Designing a minibinder for a plant W2 domain protein

The target comes from the basic leucine zipper and W2 domain-containing 2-like protein of Mesangiospermae: MECNSQECCSYSASNAGLLPLVEYNEKKIFEMKLKEMKSMLTSQIAEEADISEVIVTVKQHVKDAKLPDIEVVRILWDVMMDAVQWSGKNQQQNANAALHQVKTWAKLLNTFCTTGKLELELLYKVQVQCYDDTKLMKLFPEIIKSLYNQDVLAEGTILHWFRKGTNPKGRQSFVKALEPFVKWLEEAEEEE

The starting design is a 63-residue minibinder: VSASDDSDLADLEEFLRLRAAYKVAGPAERKVLRKRFWRLFRRRGLSADEFFDFGNELDEELQ

Folding the sequences together gives this model.
């Protein structure tokens, strides 16, 4: 009796009311794959690996592990920002450190933010992090401007978020803070 | 055909060229093409929301 296959276990669990245990196992495997990618990327950033080499390595790992695009984008952002070297001296030094990190790794982010949906999810991720982290809270508009300048976030995505973004965390303050940049985008269309 | 009609035809031709290019483009080129789509939509008076919905539908069709 060979009931070791995942399909066999799923059938058995469903018929016997063991579905929560099967769901737990699938979640655990998924979390392990994400943790492996996070660990790998953390090491490459700590080694100051060439960004082109990091891109190749991440692409291969994503393909081999069949990771969802949205989770890849979230991990990339988390690892990038976890590696920021905070000065501890003042807000401007912390701002410079955060923006330097964004600029340094923007090409990696851009490689994986391949659709408007993924760009919007990155924007939500940035929004939530800025809301939850006092070092980043006032930097939200500058981070969005940097991601726009590095071609990670398109104008259309930013304008859509500005009008119709659904994540409520800090939204009133963040929309107000971004308003001058949105006006600039709307006025500058034909020069580019 | 009036000057307005000529402009409408040119915009339609640009839209069709961009869509054809998008279908065969890789991810990096698609980001560039989406910028061009947005400029066209904006010139035609369409909102960023309409552009965002269009882009999502196009990407879903091509998956």
């Amino acid at each position: 009796m060979e009931c070791n296959s995942q399909e066999c276990c799923s059938y058995s669990a469903s018929n016997a009311g063991l579905l929560p245990l099967v769901e737990y196992n699938e979640k655990k495997i998924f979390e392990m794959k994400l943790k492996e990618m996070k660990s790998m990327l953390t090491s490459q950033i700590a080694e100051e690996a060439d960004i082109s080499e990091v891109i190749v390595t991440v692409k291969q790992h994503v393909k081999d592990a069949k990771l969802p695009d949205i989770e890849v984008v979230r991990i990339l952002w988390d690892v990038m920002m976890d590696a920021v070297q905070w000065s501890g001296k003042n807000q401007q030094q912390n701002a410079n450190a955060a923006l330097h990190q964004v600029k340094t790794w923007a090409k990696l982010l851009n490689t994986f933010c391949t659709t408007g949906k993924l760009e919007l999810e990155l924007l939500y991720k940035v929004q939530v992090q800025c809301y939850d982290d006092t070092k980043l809270m006032k930097l939200f508009p500058e981070i969005i401007k940097s991601l726009y300048n590095q071609d990670v976030l398109a104008e259309g995505t930013i304008l859509h978020w500005f009008r119709k973004g659904t994540n409520p965390k800090g939204r009133q303050s963040f929309v107000k803070a971004l308003e001058p940049f949105v006006k600039w985008l709307e006025e500058a269309e034909e020069e580019e | 055909v009036s000057a307005s009609d000529d402009s409408d035809l040119a915009d339609l031709e640009e839209f069709l060229r961009l869509r054809a290019a998008y279908k065969v483009a890789g991810p990096a080129e698609r980001k560039v093409l989406r910028k061009r789509f947005w400029r066209l939509f904006r010139r035609r008076g369409l909102s960023a929301d309409e552009f965002f919905d269009f882009g999502n539908e196009l990407d879903e069709e091509l998956q």

The site is mostly helical and spans three stretches of the target: N110 to L120, D151 to K164, and L185 to E192. It mixes acidic side chains with a few basic ones and a less polar patch around G116, L120, G156 and L159. The binder meets it with its second and third helices. Every residue numbered above 100 here is the target's, and the rest are the binder's.

Every structure and outcome here is a computed prediction, and nothing has been measured. Each trial modifies the best design so far, called the baseline.

We begin with D49→S. The binder's D49 hydrogen-bonds to the target's H160, forms a salt bridge with R163 and rests against K164. What is your call: keep, cut or indifferent? Keep; predicted binding improves, and S49 enters the baseline. Serine retains the bond to H160, and neighboring A48 now touches that histidine too. A smaller polar residue may let the helix settle well enough to outweigh the lost salt bridge.

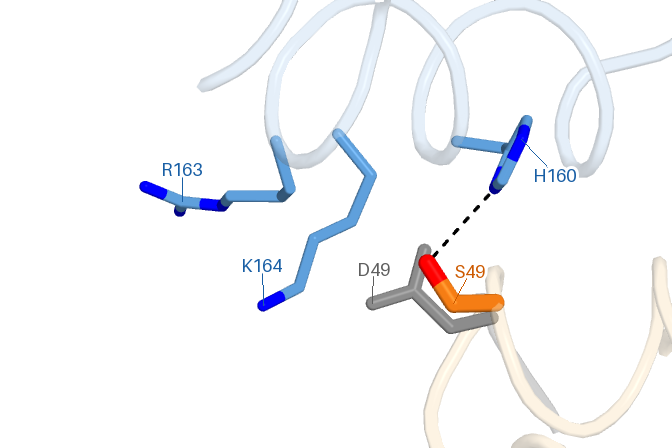
D49→S beside H160, R163 and K164, with the old side chain gray, the new one orange and target residues blue. In every panel, a dashed line is a polar contact in that particular model; the text follows the consensus of the predictions, so the two can differ.

Now take W38→Y with A48→N. W38 hydrogen-bonds to E155 and lies against G156 and L159, while A48 touches L159 and H160. Is the pair an upgrade? No, it is a predicted downgrade. Y38 holds E155 and G156 but misses L159. N48 touches L159 and bonds to the G156 backbone, while S49 loses its bond to H160. Those losses may explain the result, though the blame cannot be divided.

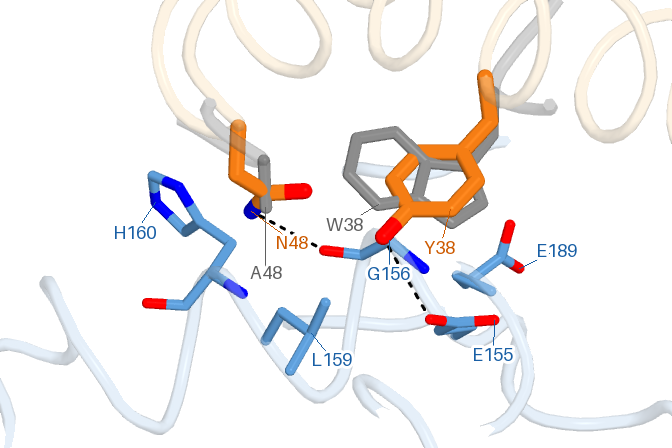
W38→Y and A48→N with target E155, G156, L159 and H160.

S49→L replaces the serine that bonds to H160. Does it give better affinity? No, predicted affinity is far poorer, and the binder cannot be placed reliably. Leucine's side chain cannot make that hydrogen bond and may be too bulky here.

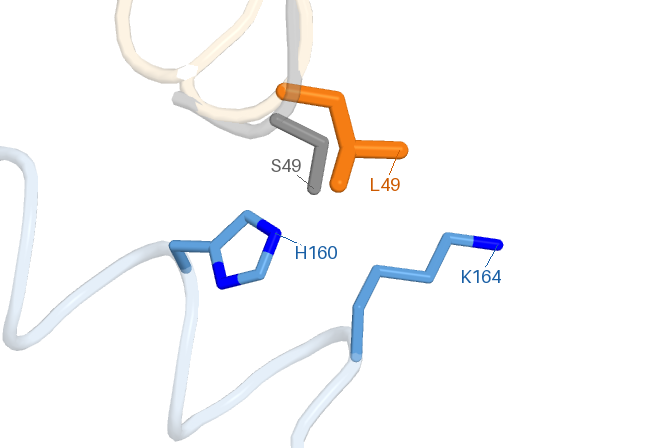
S49→L with target H160 and K164.

A48→M lengthens the side chain facing L159 and H160. Keep, cut or indifferent? Cut; modelled binding worsens sharply, leaving the binder's position uncertain. The helix probably sits too close to the target to accommodate methionine.

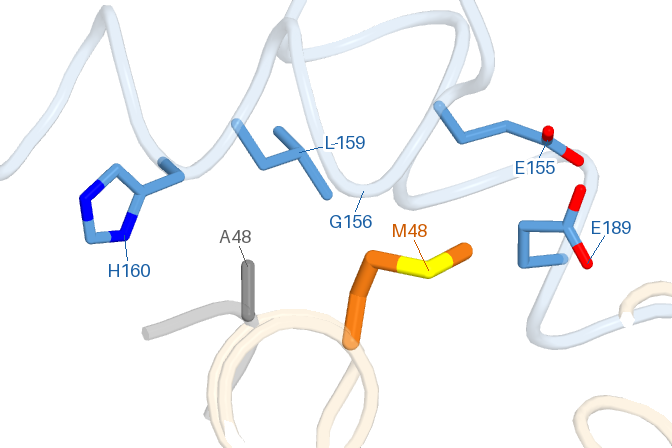
A48→M with target G156, L159 and H160.

D59→N removes the charge from a residue that only grazes T115. Is this an upgrade? No, it is a large computed downgrade. Asparagine grazes T115 just as aspartate does, so the contacts do not explain the drop.

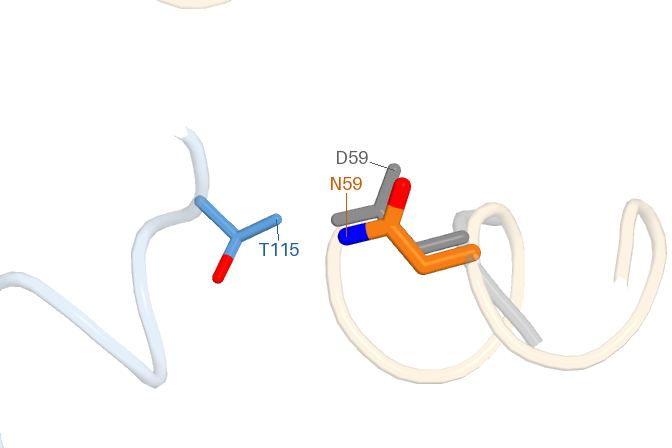
D59→N with target T115.

Consider K35→Q with E57→P. K35 forms a salt bridge with D151, whereas E57 has no lasting target contact. Does affinity rise? No, it is expected to fall steeply, and no dependable complex emerges. Glutamine gives up the charge pairing and proline may disrupt the third helix, so either could be responsible.

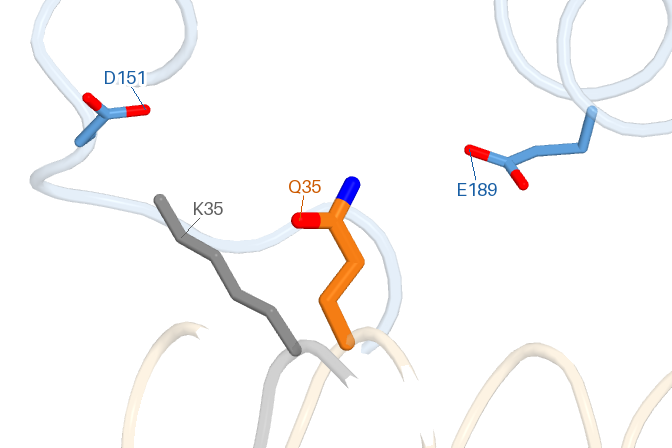
K35→Q with target D151 and E189.

A48→E comes with F52→Y. A48 meets L159 and H160, and F52 nestles among G116, K117, L120 and H160. Would you keep the pair, cut it or shrug? Cut; predicted binding is much worse, with no trustworthy placement. Both substitutions add size and polarity where the fit is probably snug.

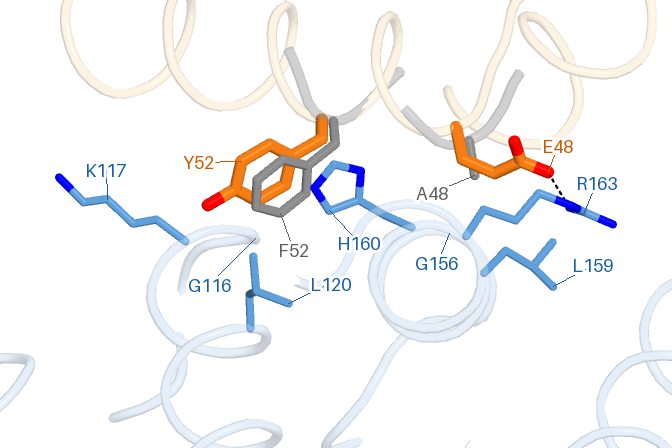
A48→E and F52→Y with target G116, L120, L159 and H160.

Here is A48→N alone, again replacing the alanine against L159 and H160. Is it an upgrade by itself? No, the prediction is a steep downgrade, and the docking is unresolved. As with methionine, crowding seems likely. Why the same substitution does less harm alongside Y38 is unclear.

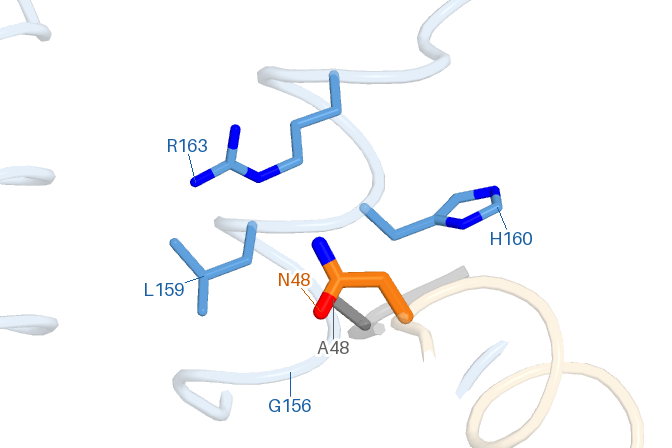
A48→N with target G156, L159, H160 and R163.

D59→Y puts an aromatic ring where aspartate brushes T115. Does that buy affinity? No, computed affinity is much poorer, with no reliable arrangement to inspect. Since asparagine and tyrosine both remove a negative charge, that charge may matter in a way the contacts do not show.

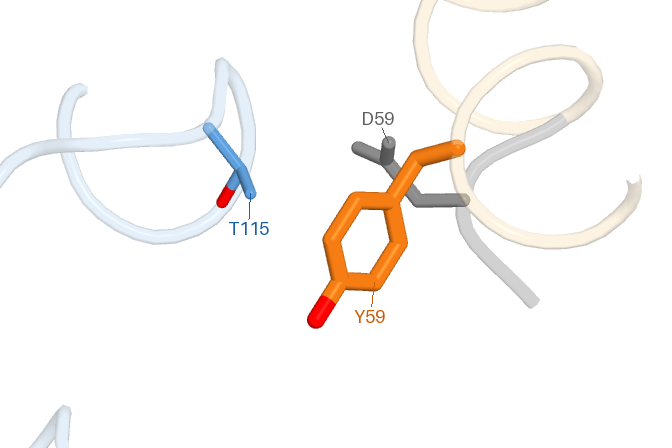
D59→Y with target T115.

Next come L40→I and F51→S. L40 makes no consistent target contact, and F51 leans on G156. Keep, cut or indifferent? Keep; modelled binding improves, and both join S49 in the baseline. Neither new residue steadily touches the target, but the interface shifts. K31 gains a bond to the D151 backbone, S49 reaches K164 and F52 meets T157, while W38 leaves G156, A48 leaves H160 and F52 leaves K117. Removing the ring may let the helices reseat, although neither substitution is isolated here.

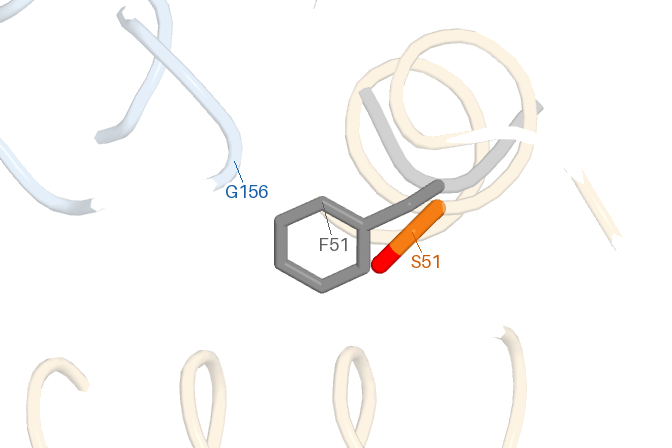
F51→S with target G156.

Try R34→Y with R42→L. R34 pairs with E119, bonds to the T114 backbone and touches T115; R42 pairs with E155 and bonds to the E186 backbone. Is this an upgrade on the new baseline? No, it is a major predicted downgrade, and the binder finds no convincing position. The acidic surface probably needs one or both arginines.

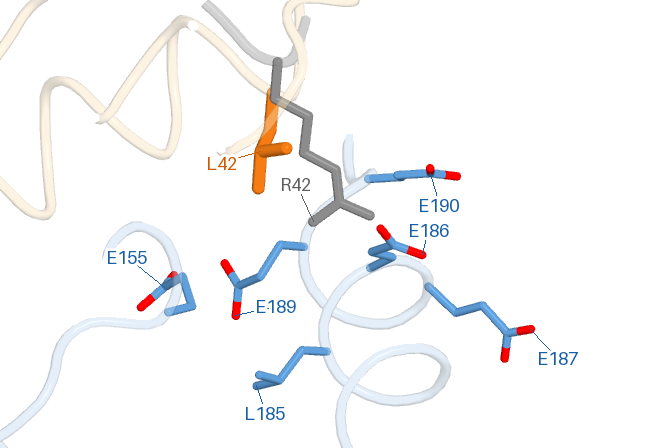
R42→L with target E155, E186 and E189.

K35→Y replaces the lysine paired with D151. Is affinity any better? No, it is predicted to be poorer. Tyrosine only skims E155, and W38 no longer rests against that glutamate, although N56 gains a bond to the K117 backbone. The missing salt bridge is the likeliest cause.

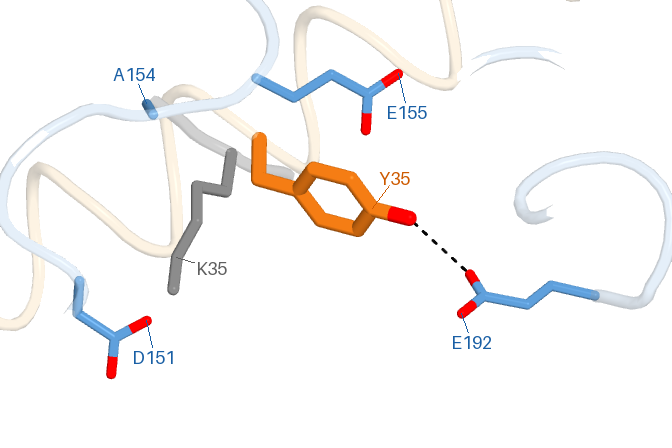
K35→Y with target D151, A154 and E155.

K35→R and R42→Y change the salt-bridge partners of D151 and E155, respectively. What is your call? Cut; computed binding worsens greatly. R35 lies against E155 and Y42 against E189 and E190, with neither bridge preserved. W38 also loses its hydrogen bond to E155, and E60 its salt bridge to K117. Keeping a positive charge at position 35 is apparently not enough in this pairing.

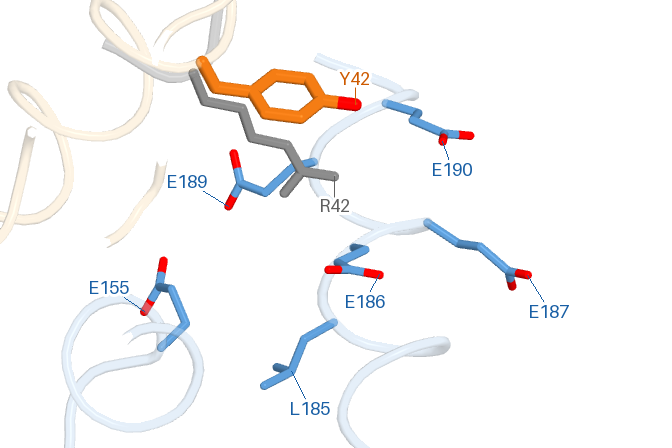
R42→Y with target E155, E186, E189 and E190.

Now combine K31→V and W38→V. K31 pairs with E119 and hydrogen-bonds to N110 and the backbones of D151 and V152; W38 engages E155 and L159. Are the valines an upgrade? No, they are a severe downgrade in the prediction, which settles on no clear complex. Short, nonpolar valine probably cannot fill either role, and it also suits helices poorly.

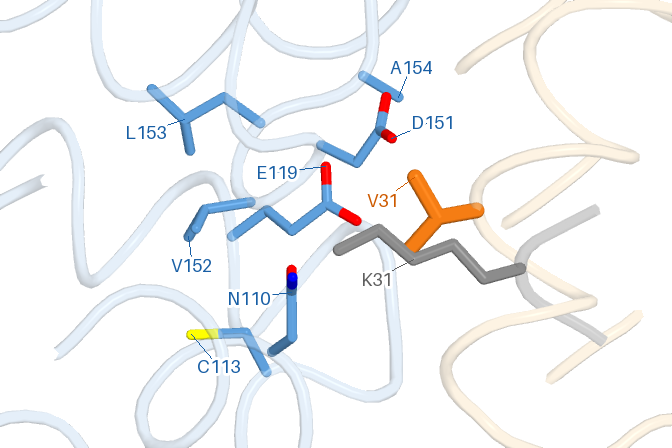
K31→V with target N110, E119, D151 and V152.

I40→L and S49→D restore two starting residues. I40 has no steady partner, while S49 bonds to H160 and touches K164. Does going back improve affinity? No, expected affinity is far poorer. L40 stays out of regular contact, and D49 keeps serine's contacts while adding a salt bridge to K164. The contacts do not explain the loss, but it agrees with the first trial's preference for serine, even if position 40 also contributes.

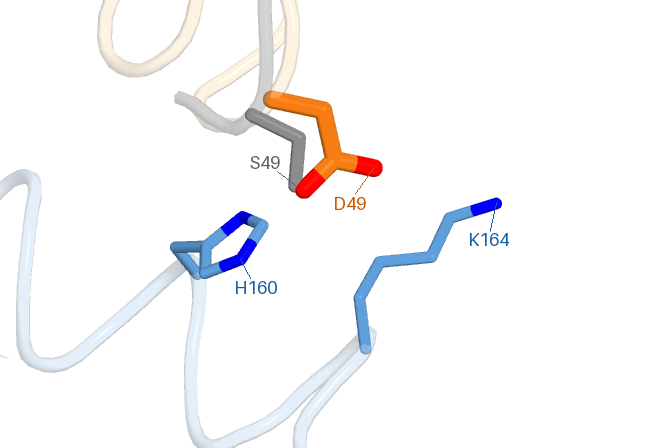
S49→D with target H160 and K164.

K31→Y is paired with R39→K. K31 ties together N110, E119, D151 and V152, while R39 hardly reaches E192. Keep, cut or indifferent? Cut; predicted binding falls a long way. Y31 rests against E119, D151 and A154 without lysine's polar bonds, and K39 remains marginal. Losing those bonds is the more plausible cause, though it is not tested alone.

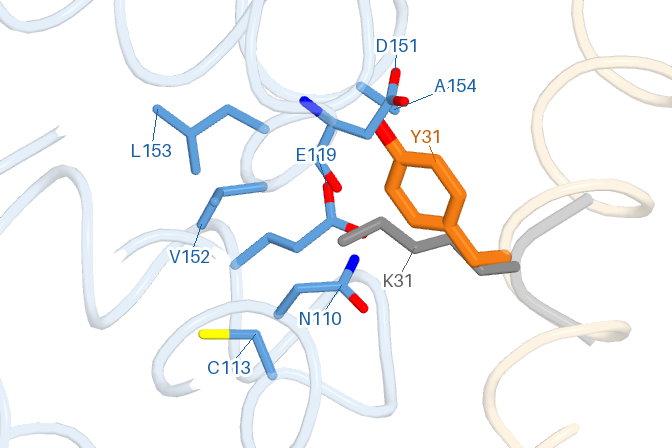
K31→Y with target N110, E119, D151 and A154.

K23→V and R39→Y alter a first-helix residue with no regular target contact and the arginine that brushes E192. Is this an upgrade? No, it is a modelled downgrade. V23 finds no steady partner, Y39 grazes E155 and E192, and N56 gains a bond to the K117 backbone. These contacts offer no explanation, but shedding positive charge may weaken attraction to an acidic site.

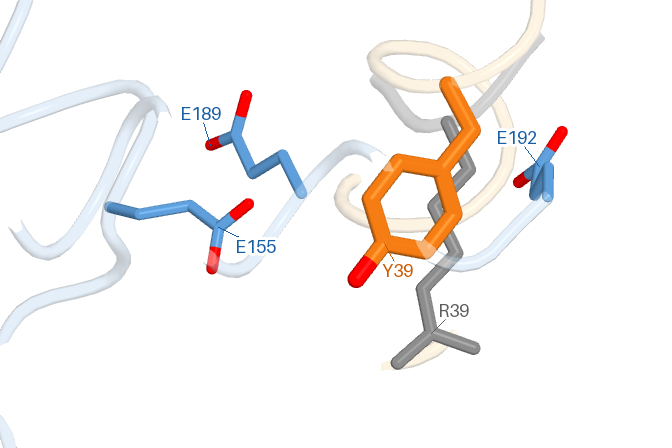
R39→Y with target E155, E189 and E192.

Take E57→P alone, at a position with no stable hold on the target. Does it give better affinity? No, predicted affinity is far poorer, and the binder's placement is uncertain. Proline lacks the backbone hydrogen that a helix uses for bonding, so it probably distorts the stretch carrying N56, D59 and E60.

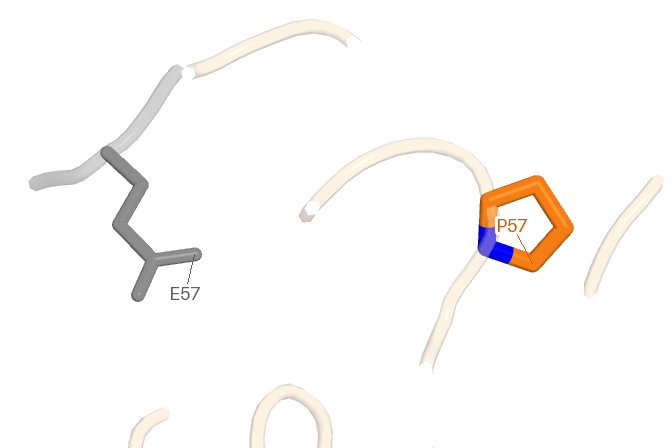
E57→P laid onto the earlier design's pose, with no target residue close enough to draw.

The best design carries D49→S, L40→I and F51→S. Its interface is modelled with confidence, and it is predicted to bind far better than the starting design.

Its sequence is: VSASDDSDLADLEEFLRLRAAYKVAGPAERKVLRKRFWRIFRRRGLSASESFDFGNELDEELQ

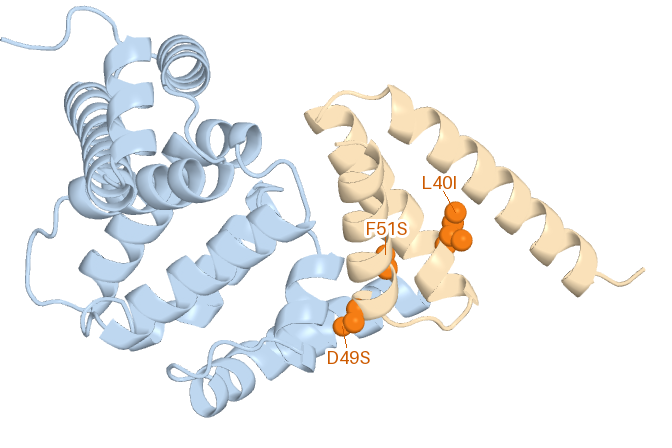
The final complex, with the target pale blue, the binder pale orange and side chains that differ from the start as orange spheres.

So what does this target want? On the binder's second helix, the predictions favor long, positive side chains facing the target's acids: K31 and R34 at E119, K35 at D151, and R42 at E155. Among them, W38 supplies a hydrogen bond to E155 and a ring broad enough to reach L159. Of these positions, only 35 is tested alone.

On the third helix, they favor a tiny A48 against L159, a small polar S49 at H160, and a nonpolar F52 ring near G116 and L120, with N56 and E60 meeting K117. Aspartate is preferred at 59 despite its light contact, and I40 and S51 are favored as a pair.

The predictions argue against bulk at 48 or 49, stripping positive charge from the second helix, and proline in the third. They also caution against judging by salt bridges alone, since both comparisons of aspartate with serine at 49 favor the design without the extra bridge.